# Substitutions in a minibinder against a Micrurus protein

The target is the AMP-binding enzyme C-terminal domain-containing protein from Micrurus.

Target sequence, possibly a single domain: MDLFMFQNKHEAVAESAVIGYPHKIKGEGAYAFIVLKKGFKLSQENLASELQSLVSKEIAKYAAPDHVQVARHLPKTRSGKIMRRVLKNIVENKADELGDLTTLDDHDTVKEIIEGHKKLLQKDQSQ

Starting minibinder: SKLSEESKAIIEVALTIFKNMKEVFEEELKQKGSDDDDEEIRALIEATERAIKILTAILKASQ

Predicted complex (target, then binder):
């Protein structure tokens, strides 16, 4: 059962996935991956900053996702299902334990997501 | 006040994220045993529900 592969019906978002993970401080964390529809240009940095500001102002700081990555594509099986196990391993810093990737058509997608994750980690460590 | 195209897109992304987060946290809650402390996950679910309502209202008002 892949619980969180649902298409967003809004104009800006083509695909999304949220991965839950154990958070050392909050107990539960959320890592969001967003694929934007063609023609929408939102920098990941601006999106993350504006999302954090909006959520803190209107809701509560603890409600914001802990990380947001904008990706060009998400890793998918041949049937088009998002490979959430791959995303979860990346989120948990287990990128060398991705398992069987023989069904992936586009290994560049996984590489790009790993690189995006590393950049986000660098920002967290520099605080 | 007016809402730019970029701001509307940001709110649309936010709404998508919170809907996804709610389902993640609800599934995690279902997997907790009766003896587990569930106060934090329930607070997160309530916050996501509040976020969805607020963001939906903002988006509606901008249309």
């Amino acid at each position: 059962m892949d619980l969180f592969m649902f298409q967003n019906k809004h104009e800006a978002v083509a695909e999304s996935a949220v991965i839950g993970y154990p958070h050392k401080i909050k107990g539960e964390g959320a890592y969001a991956f967003i694929v934007l529809k063609k023609g929408f240009k939102l920098s990941q940095e601006n999106l993350a900053s504006e999302l954090q500001s909006l959520v803190s102002k209107e809701i509560a700081k603890y409600a914001a996702p802990d990380h947001v990555q904008v990706a060009r594509h998400l890793p998918k099986t041949r049937s088009g299902k998002i490979m959430r196990r791959v995303l979860k391993n990346i989120v948990e810093n287990k990128a060398d334990e991705l398992g069987d990737l023989t069904t992936l058509d586009d290994h560049d997608t996984v590489k790009e997501i790993i690189e995006g994750h590393k950049k986000l980690l660098q920002k967290d460590q520099s605080q | 006040s007016k809402l730019s195209e970029e701001s509307k897109a940001i709110i649309e992304v936010a709404l998508t994220i919170f809907k996804n987060m709610k389902e993640v946290f609800e599934e995690e809650l279902k997997q907790k045993g009766s003896d587990d402390d569930d106060e934090e996950i329930r607070a997160l679910i309530e916050a996501t529900e509040r976020a969805i309502k607020i963001l939906t209202a903002i988006l509606k008002a901008s249309q």

All structures and changes in binding described here are computed predictions, unconfirmed by experiment.

## Trial 1

Binder E40, on helix 2, only grazes target K26 and G27. What does E40R do?

The design ranks better and becomes the incumbent, the base for subsequent substitutions. R40 merely brushes K26, and binder I41 loses contact with target E28, so the contacts leave the gain unexplained.

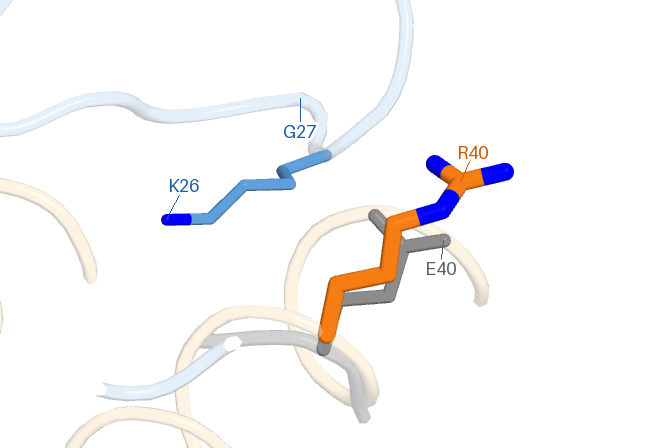
E40R near target K26 and G27, with the old side chain gray, the new one orange and target residues blue. In every panel, a dashed line is a polar contact in that particular model; the text follows the consensus of the predictions, so the two can differ.

## Trial 2

Binder L59 has no lasting contact with the target. Does L59F matter?

The ranking hardly moves, and the incumbent stays. F59 is no more engaged, and new contacts elsewhere, with target I59 and P65, bring no evident benefit.

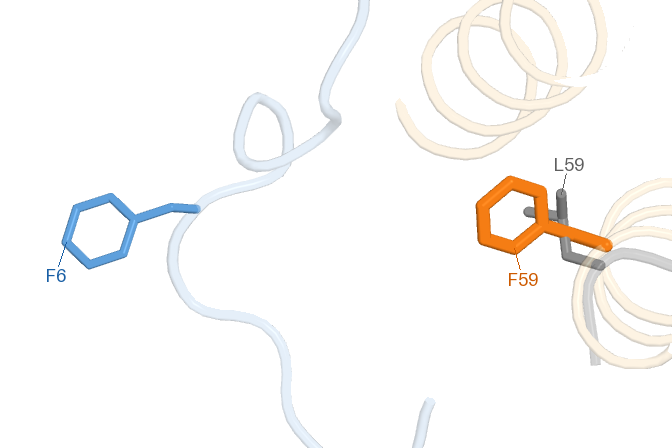
L59F, shown with target F6.

## Trial 3

Binder K60 also lacks a steady partner. How does K60R fare?

It ranks about the same and is dropped. Arginine preserves the charge and likewise finds no partner.

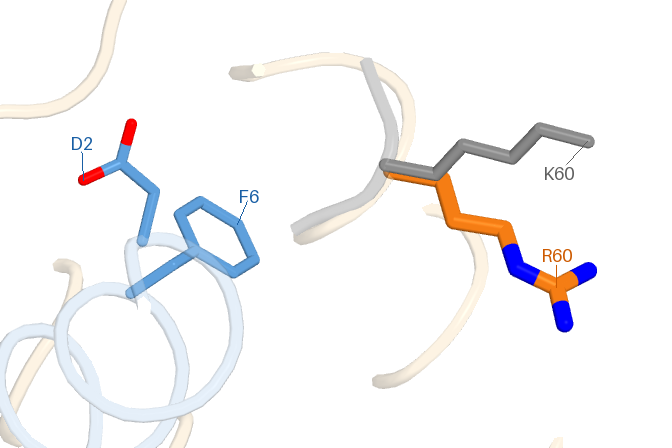
K60R, shown with target D2 and F6.

## Trial 4

On helix 1, binder I10 rests against target L42, L47 and E50. What follows from I10K?

The result is level with the incumbent, which remains. K10 keeps L42 and forms a salt bridge with E50, but loses L47. Lost packing, here and elsewhere, may cancel the value of the charge pair.

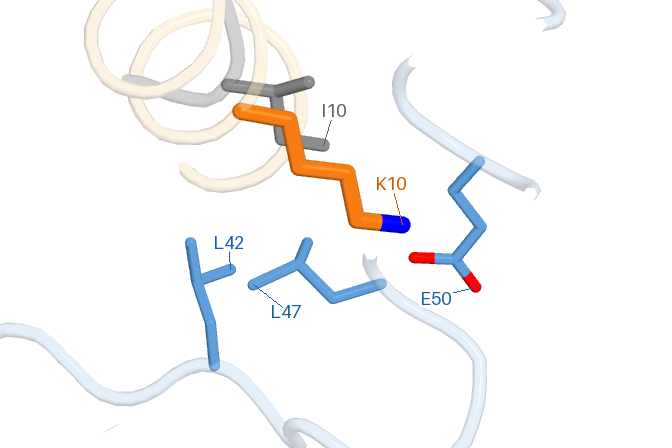
I10K among target L42, L47 and E50.

## Trial 5

Binder T16 touches target V13, binder E28 lies against the like-charged target E28, and binder L44 meets target E28 and Y62. How does T16Y/E28R/L44Y rank?

It ranks far worse and is discarded. Yet Y16 retains target V13, R28 forms a salt bridge with target E28, and Y44 touches Y62 and hydrogen-bonds to the target K26 backbone. The bulky tyrosines may fit poorly, but the contacts identify no culprit.

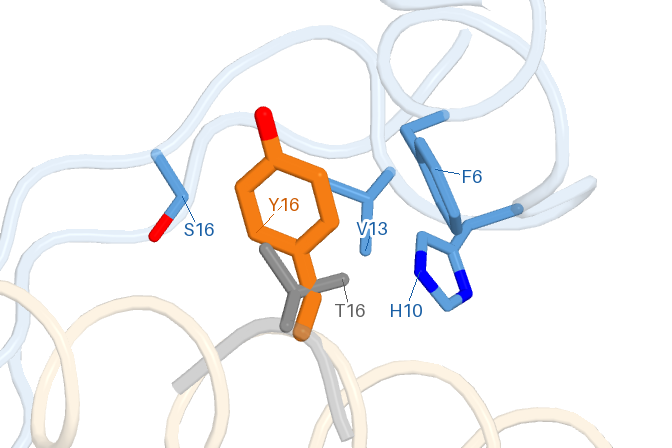
T16Y with target F6, H10, V13 and S16.

## Trial 6

Binder A14 just reaches target L51, while binder F18 leans on target V55. What happens with A14M/F18V?

The variant ranks far lower and is rejected. It cannot be placed reliably on the target. Adding bulk at 14 while removing it a turn away may spoil the fit, though neither change is isolated.

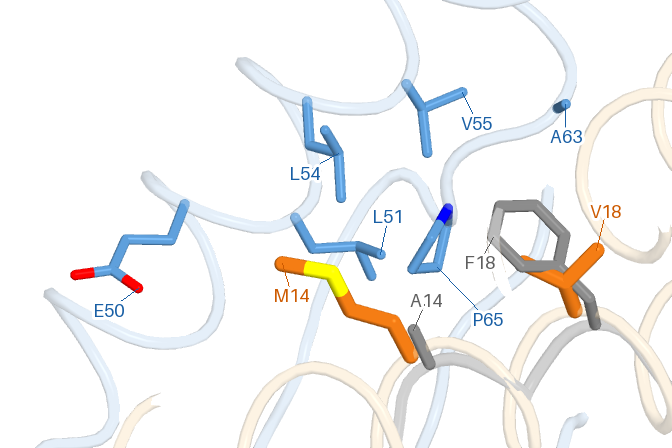
A14M/F18V with target L51, V55 and neighbors.

## Trial 7

Binder E12 hydrogen-bonds to the backbone of target E11 and A12. What does removing its charge with E12Q do?

The ranking is essentially unchanged, so E12 stays. Q12 keeps the bond to A12, suggesting that the charge matters little.

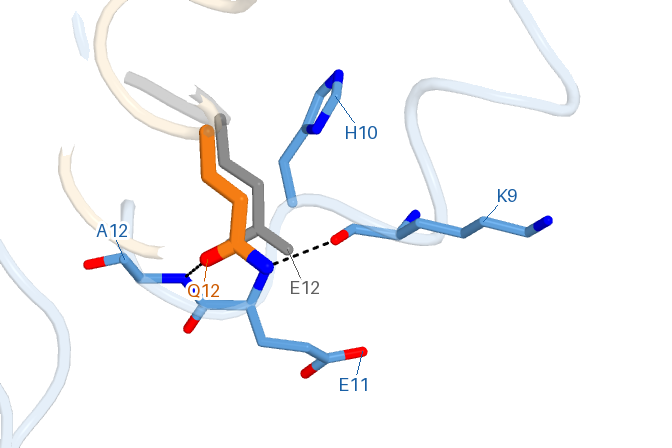
E12Q beside target K9, H10, E11 and A12.

## Trial 8

Binder F18, V24 and E28 touch target V55, V18 and E28, respectively. Where does F18L/V24I/E28V land?

It ranks far below the incumbent, with no dependable bound arrangement. Both variants that shrink F18 behave this way, hinting that its ring matters, although each carries other substitutions.

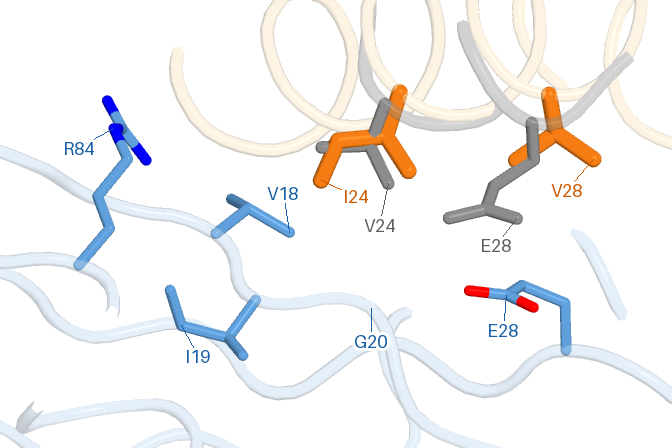
V24I/E28V with target V18, I19, G20, E28 and R84.

## Trial 9

Binder F18 contacts target V55, and binder K60 is unengaged. What about F18Y/K60R?

This pair ranks worse and is set aside. Y18 touches target V55, A63 and P65 and hydrogen-bonds to the A63 backbone. Since K60R alone is neutral, tyrosine is the likely cause: burying its hydroxyl among nonpolar residues may cost more than the bond returns.

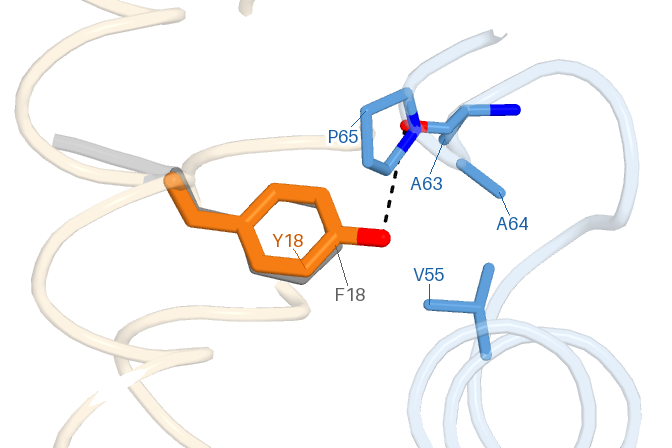
F18Y among target V55, A63, A64 and P65.

## Trial 10

Binder A51, on helix 2, sits against target I59. How does A51M compare?

It ranks far lower, so alanine stays. M51 reaches target L54 and V55 as well as I59, while binder A47 loses target Y62. The longer side chain may prevent helix 2 from seating closely.

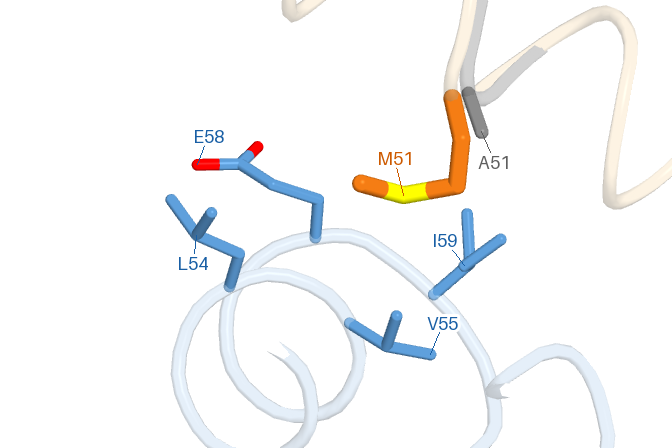
A51M with target L54, V55, E58 and I59.

## Trial 11

Binder E12 bonds to the target backbone at E11 and A12, and binder R50 skims target I59 and Y62. What does E12Y/R50V yield?

The design ranks far worse and is dropped. Y12 lies against target K9 and H10, with a backbone hydrogen bond to H10, and V50 meets I59. Losing the original hydrogen bonds may contribute, but either substitution could be responsible.

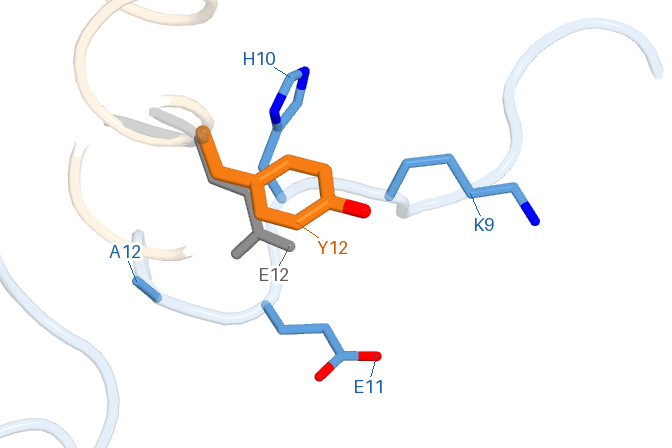
E12Y beside target K9, H10, E11 and A12.

## Trial 12

Binder M21 nestles among target V18, A30 and P65. What is the effect of M21L?

Leucine ranks far lower, and methionine is retained. L21 only grazes target V18, A30 and A63; the binder shifts, and its V24 and A47 lose their packing. Branched leucine probably cannot reach where the longer, flexible methionine does.

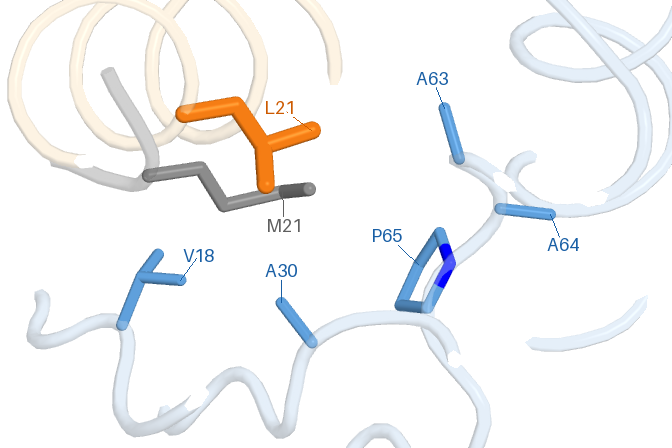
M21L among target V18, A30, A63, A64 and P65.

## Trial 13

Binder V13 contacts target V13, I34 and L47, while binder K32 scarcely reaches target E28. How does V13I/K32R perform?

It ranks higher and becomes the incumbent. I13 adds target A12 and L36 to the old contacts, and R32 forms a salt bridge with target E28. Binder R40 also gains a hydrogen bond to the target I25 backbone. Fuller hydrophobic packing and charge pairing may both help.

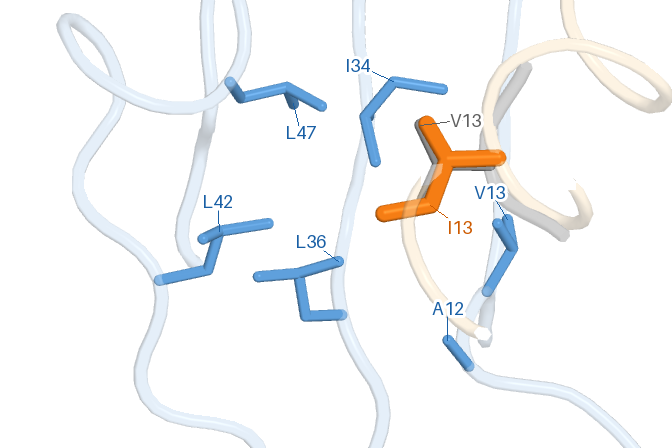
V13I with target A12, V13, I34, L36, L42 and L47.

## Trial 14

Binder A9 touches target F40, and binder E12 now rests against target E11. Does A9L/E12R change the ranking?

Not appreciably, and neither substitution is kept. L9 touches target A12 and F40, while R12 only brushes target H10. The effects may offset each other or both be small.

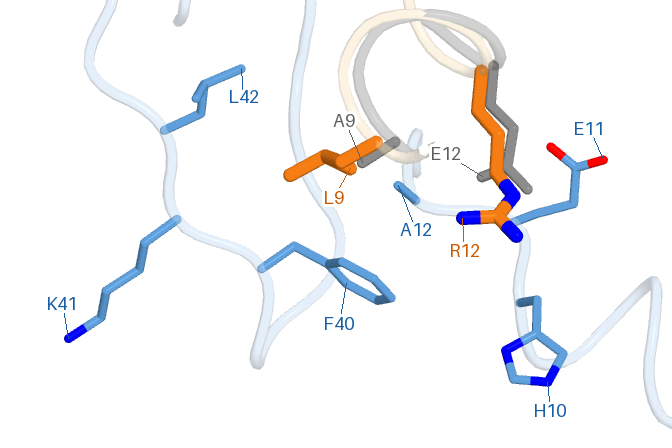
A9L/E12R near target H10, E11, A12 and F40.

## Trial 15

Binder E5 has no steady partner, N20 hydrogen-bonds to target S16 and touches V18, and binder F25 meets target E28 and A30. What comes of E5R/N20E/F25Y?

The trio ranks better and is carried forward. R5 reaches target F40, and Y25 preserves the ring's contacts. E20 keeps the S16 bond and adds one to the target V18 backbone. Carboxylates suit exposed backbone NH groups on strands, a plausible benefit, though the credit cannot be divided.

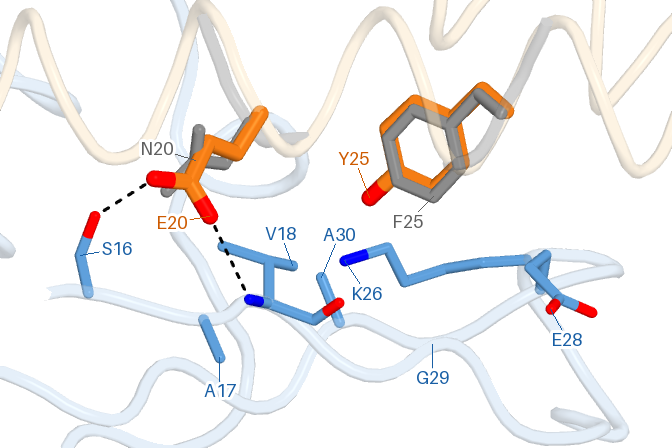
N20E/F25Y with target S16, V18, E28, A30 and neighbors.

## Trial 16

Binder E12 bonds to the target E11 and A12 backbone; binder I13 contacts target A12, V13, I34, L36 and L47; and binder T16 touches target V13. How does E12Q/I13V/T16V fare?

It ranks worse, leaving the incumbent in place. Q12 loses the hydrogen bonds, valine at 13 retains only target V13 and I34, and V16 keeps threonine's contact. Reduced packing at 13 is a reasonable suspect.

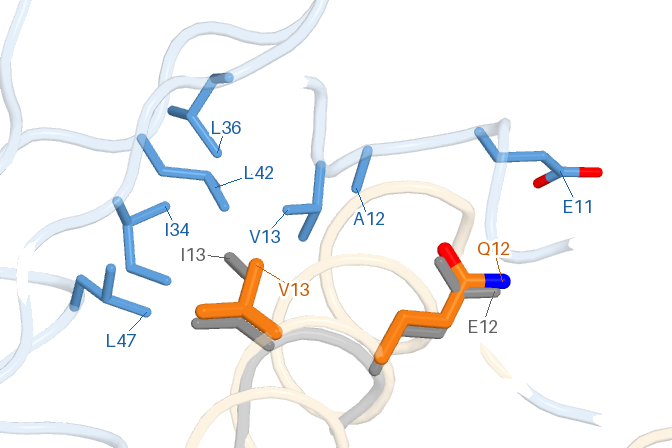
E12Q/I13V with target E11, A12, V13, I34, L36 and L47.

## Trial 17

Binder I11 lightly brushes target L54, and binder L55 lies against it. What does I11H/L55F do?

The pair ranks higher and joins the incumbent. H11 settles against L54, and F55 spans target L54, V55 and E58, while binder I54 loses E58. Together the rings probably cover this target helix more fully.

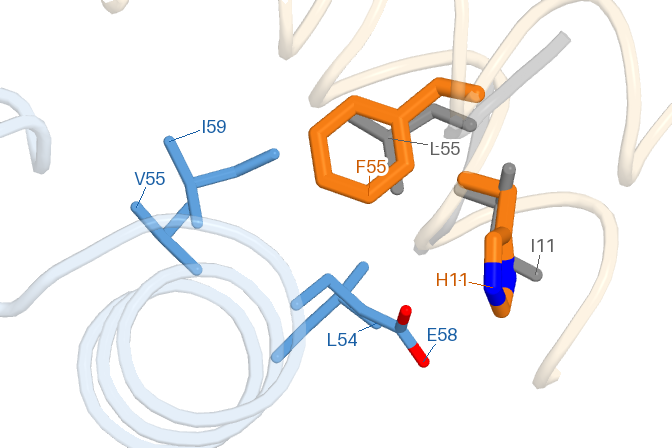
I11H/L55F beside target L54, V55, E58 and I59.

## Trial 18

Binder T16 touches target V13. What does T16V do alone?

It ranks about level and is not adopted. Similarly shaped valine keeps the contact, so the hydroxyl seems dispensable. With E12Q also neutral earlier, this points toward I13V as the cost in trial 16.

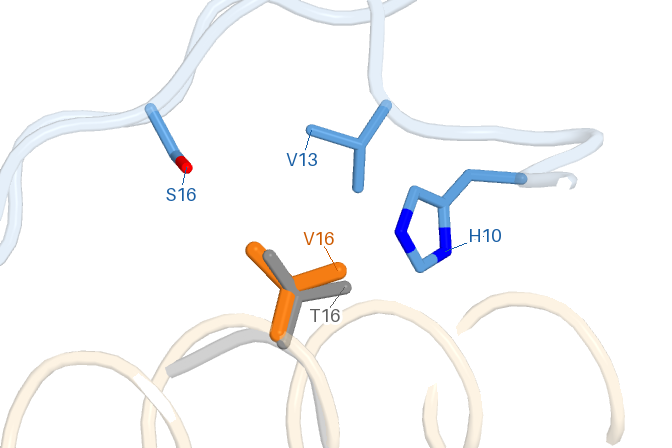
T16V with target H10, V13 and S16.

## Trial 19

Binder I17 contacts target A32, I34 and P65, and binder A51 meets target I59. Where does I17V/A51M rank?

It ranks lower, and the incumbent stands. V17 keeps the same partners. M51 touches target V55, E58 and I59, while binder I13, F18 and F55 each lose contact with part of the site. As in trial 10, methionine may crowd the interface, though I17V could contribute.

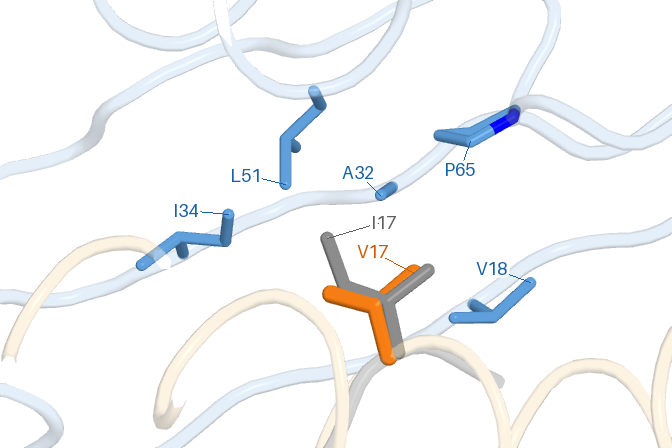
I17V among target V18, A32, I34, L51 and P65.

## What this target wants

The best design comes from trial 17, carries E5R/I11H/V13I/N20E/F25Y/K32R/E40R/L55F, and ranks far better than the start, with a confidently predicted interface.

Final sequence: SKLSRESKAIHEIALTIFKEMKEVYEEELKQRGSDDDDERIRALIEATERAIKIFTAILKASQ

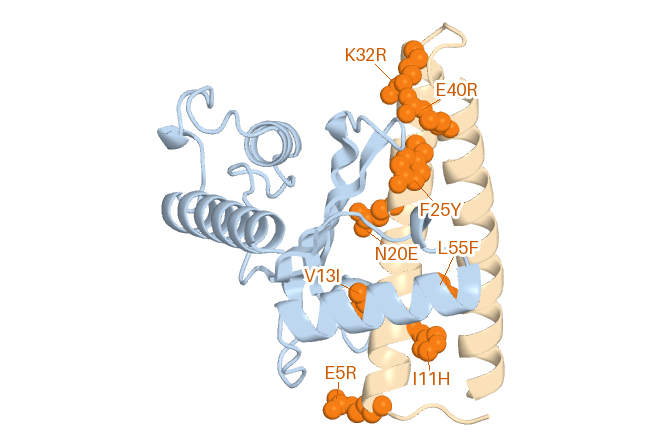
The final complex, with the target pale blue, the binder pale orange and substituted side chains as orange spheres.

The predictions favor a hydrophobic stripe on binder helix 1: isoleucine at 13 against target V13, I34 and L47, isoleucine at 17 against A32, I34 and P65, phenylalanine at 18 against V55, and methionine at 21 among V18, A30 and P65. They also favor a small residue at 51 facing target I59, and rings at 11 and 55, tested together, around target L54.

Around that core, higher-ranking designs have glutamate at 20 bonding to target S16 and the V18 backbone, arginine at 32 pairing with target E28, and arginine at 40 beside the target K24–K26 loop. Of these, only R40 is tested alone.

The predictions disfavor leucine at 21, methionine at 51 and, from combined substitutions, shrinking or hydroxylating F18. The changes tried at 59 and 60 offer nothing. Extra contacts or salt bridges alone do not ensure better predicted binding; they appear to help when the core keeps its fit.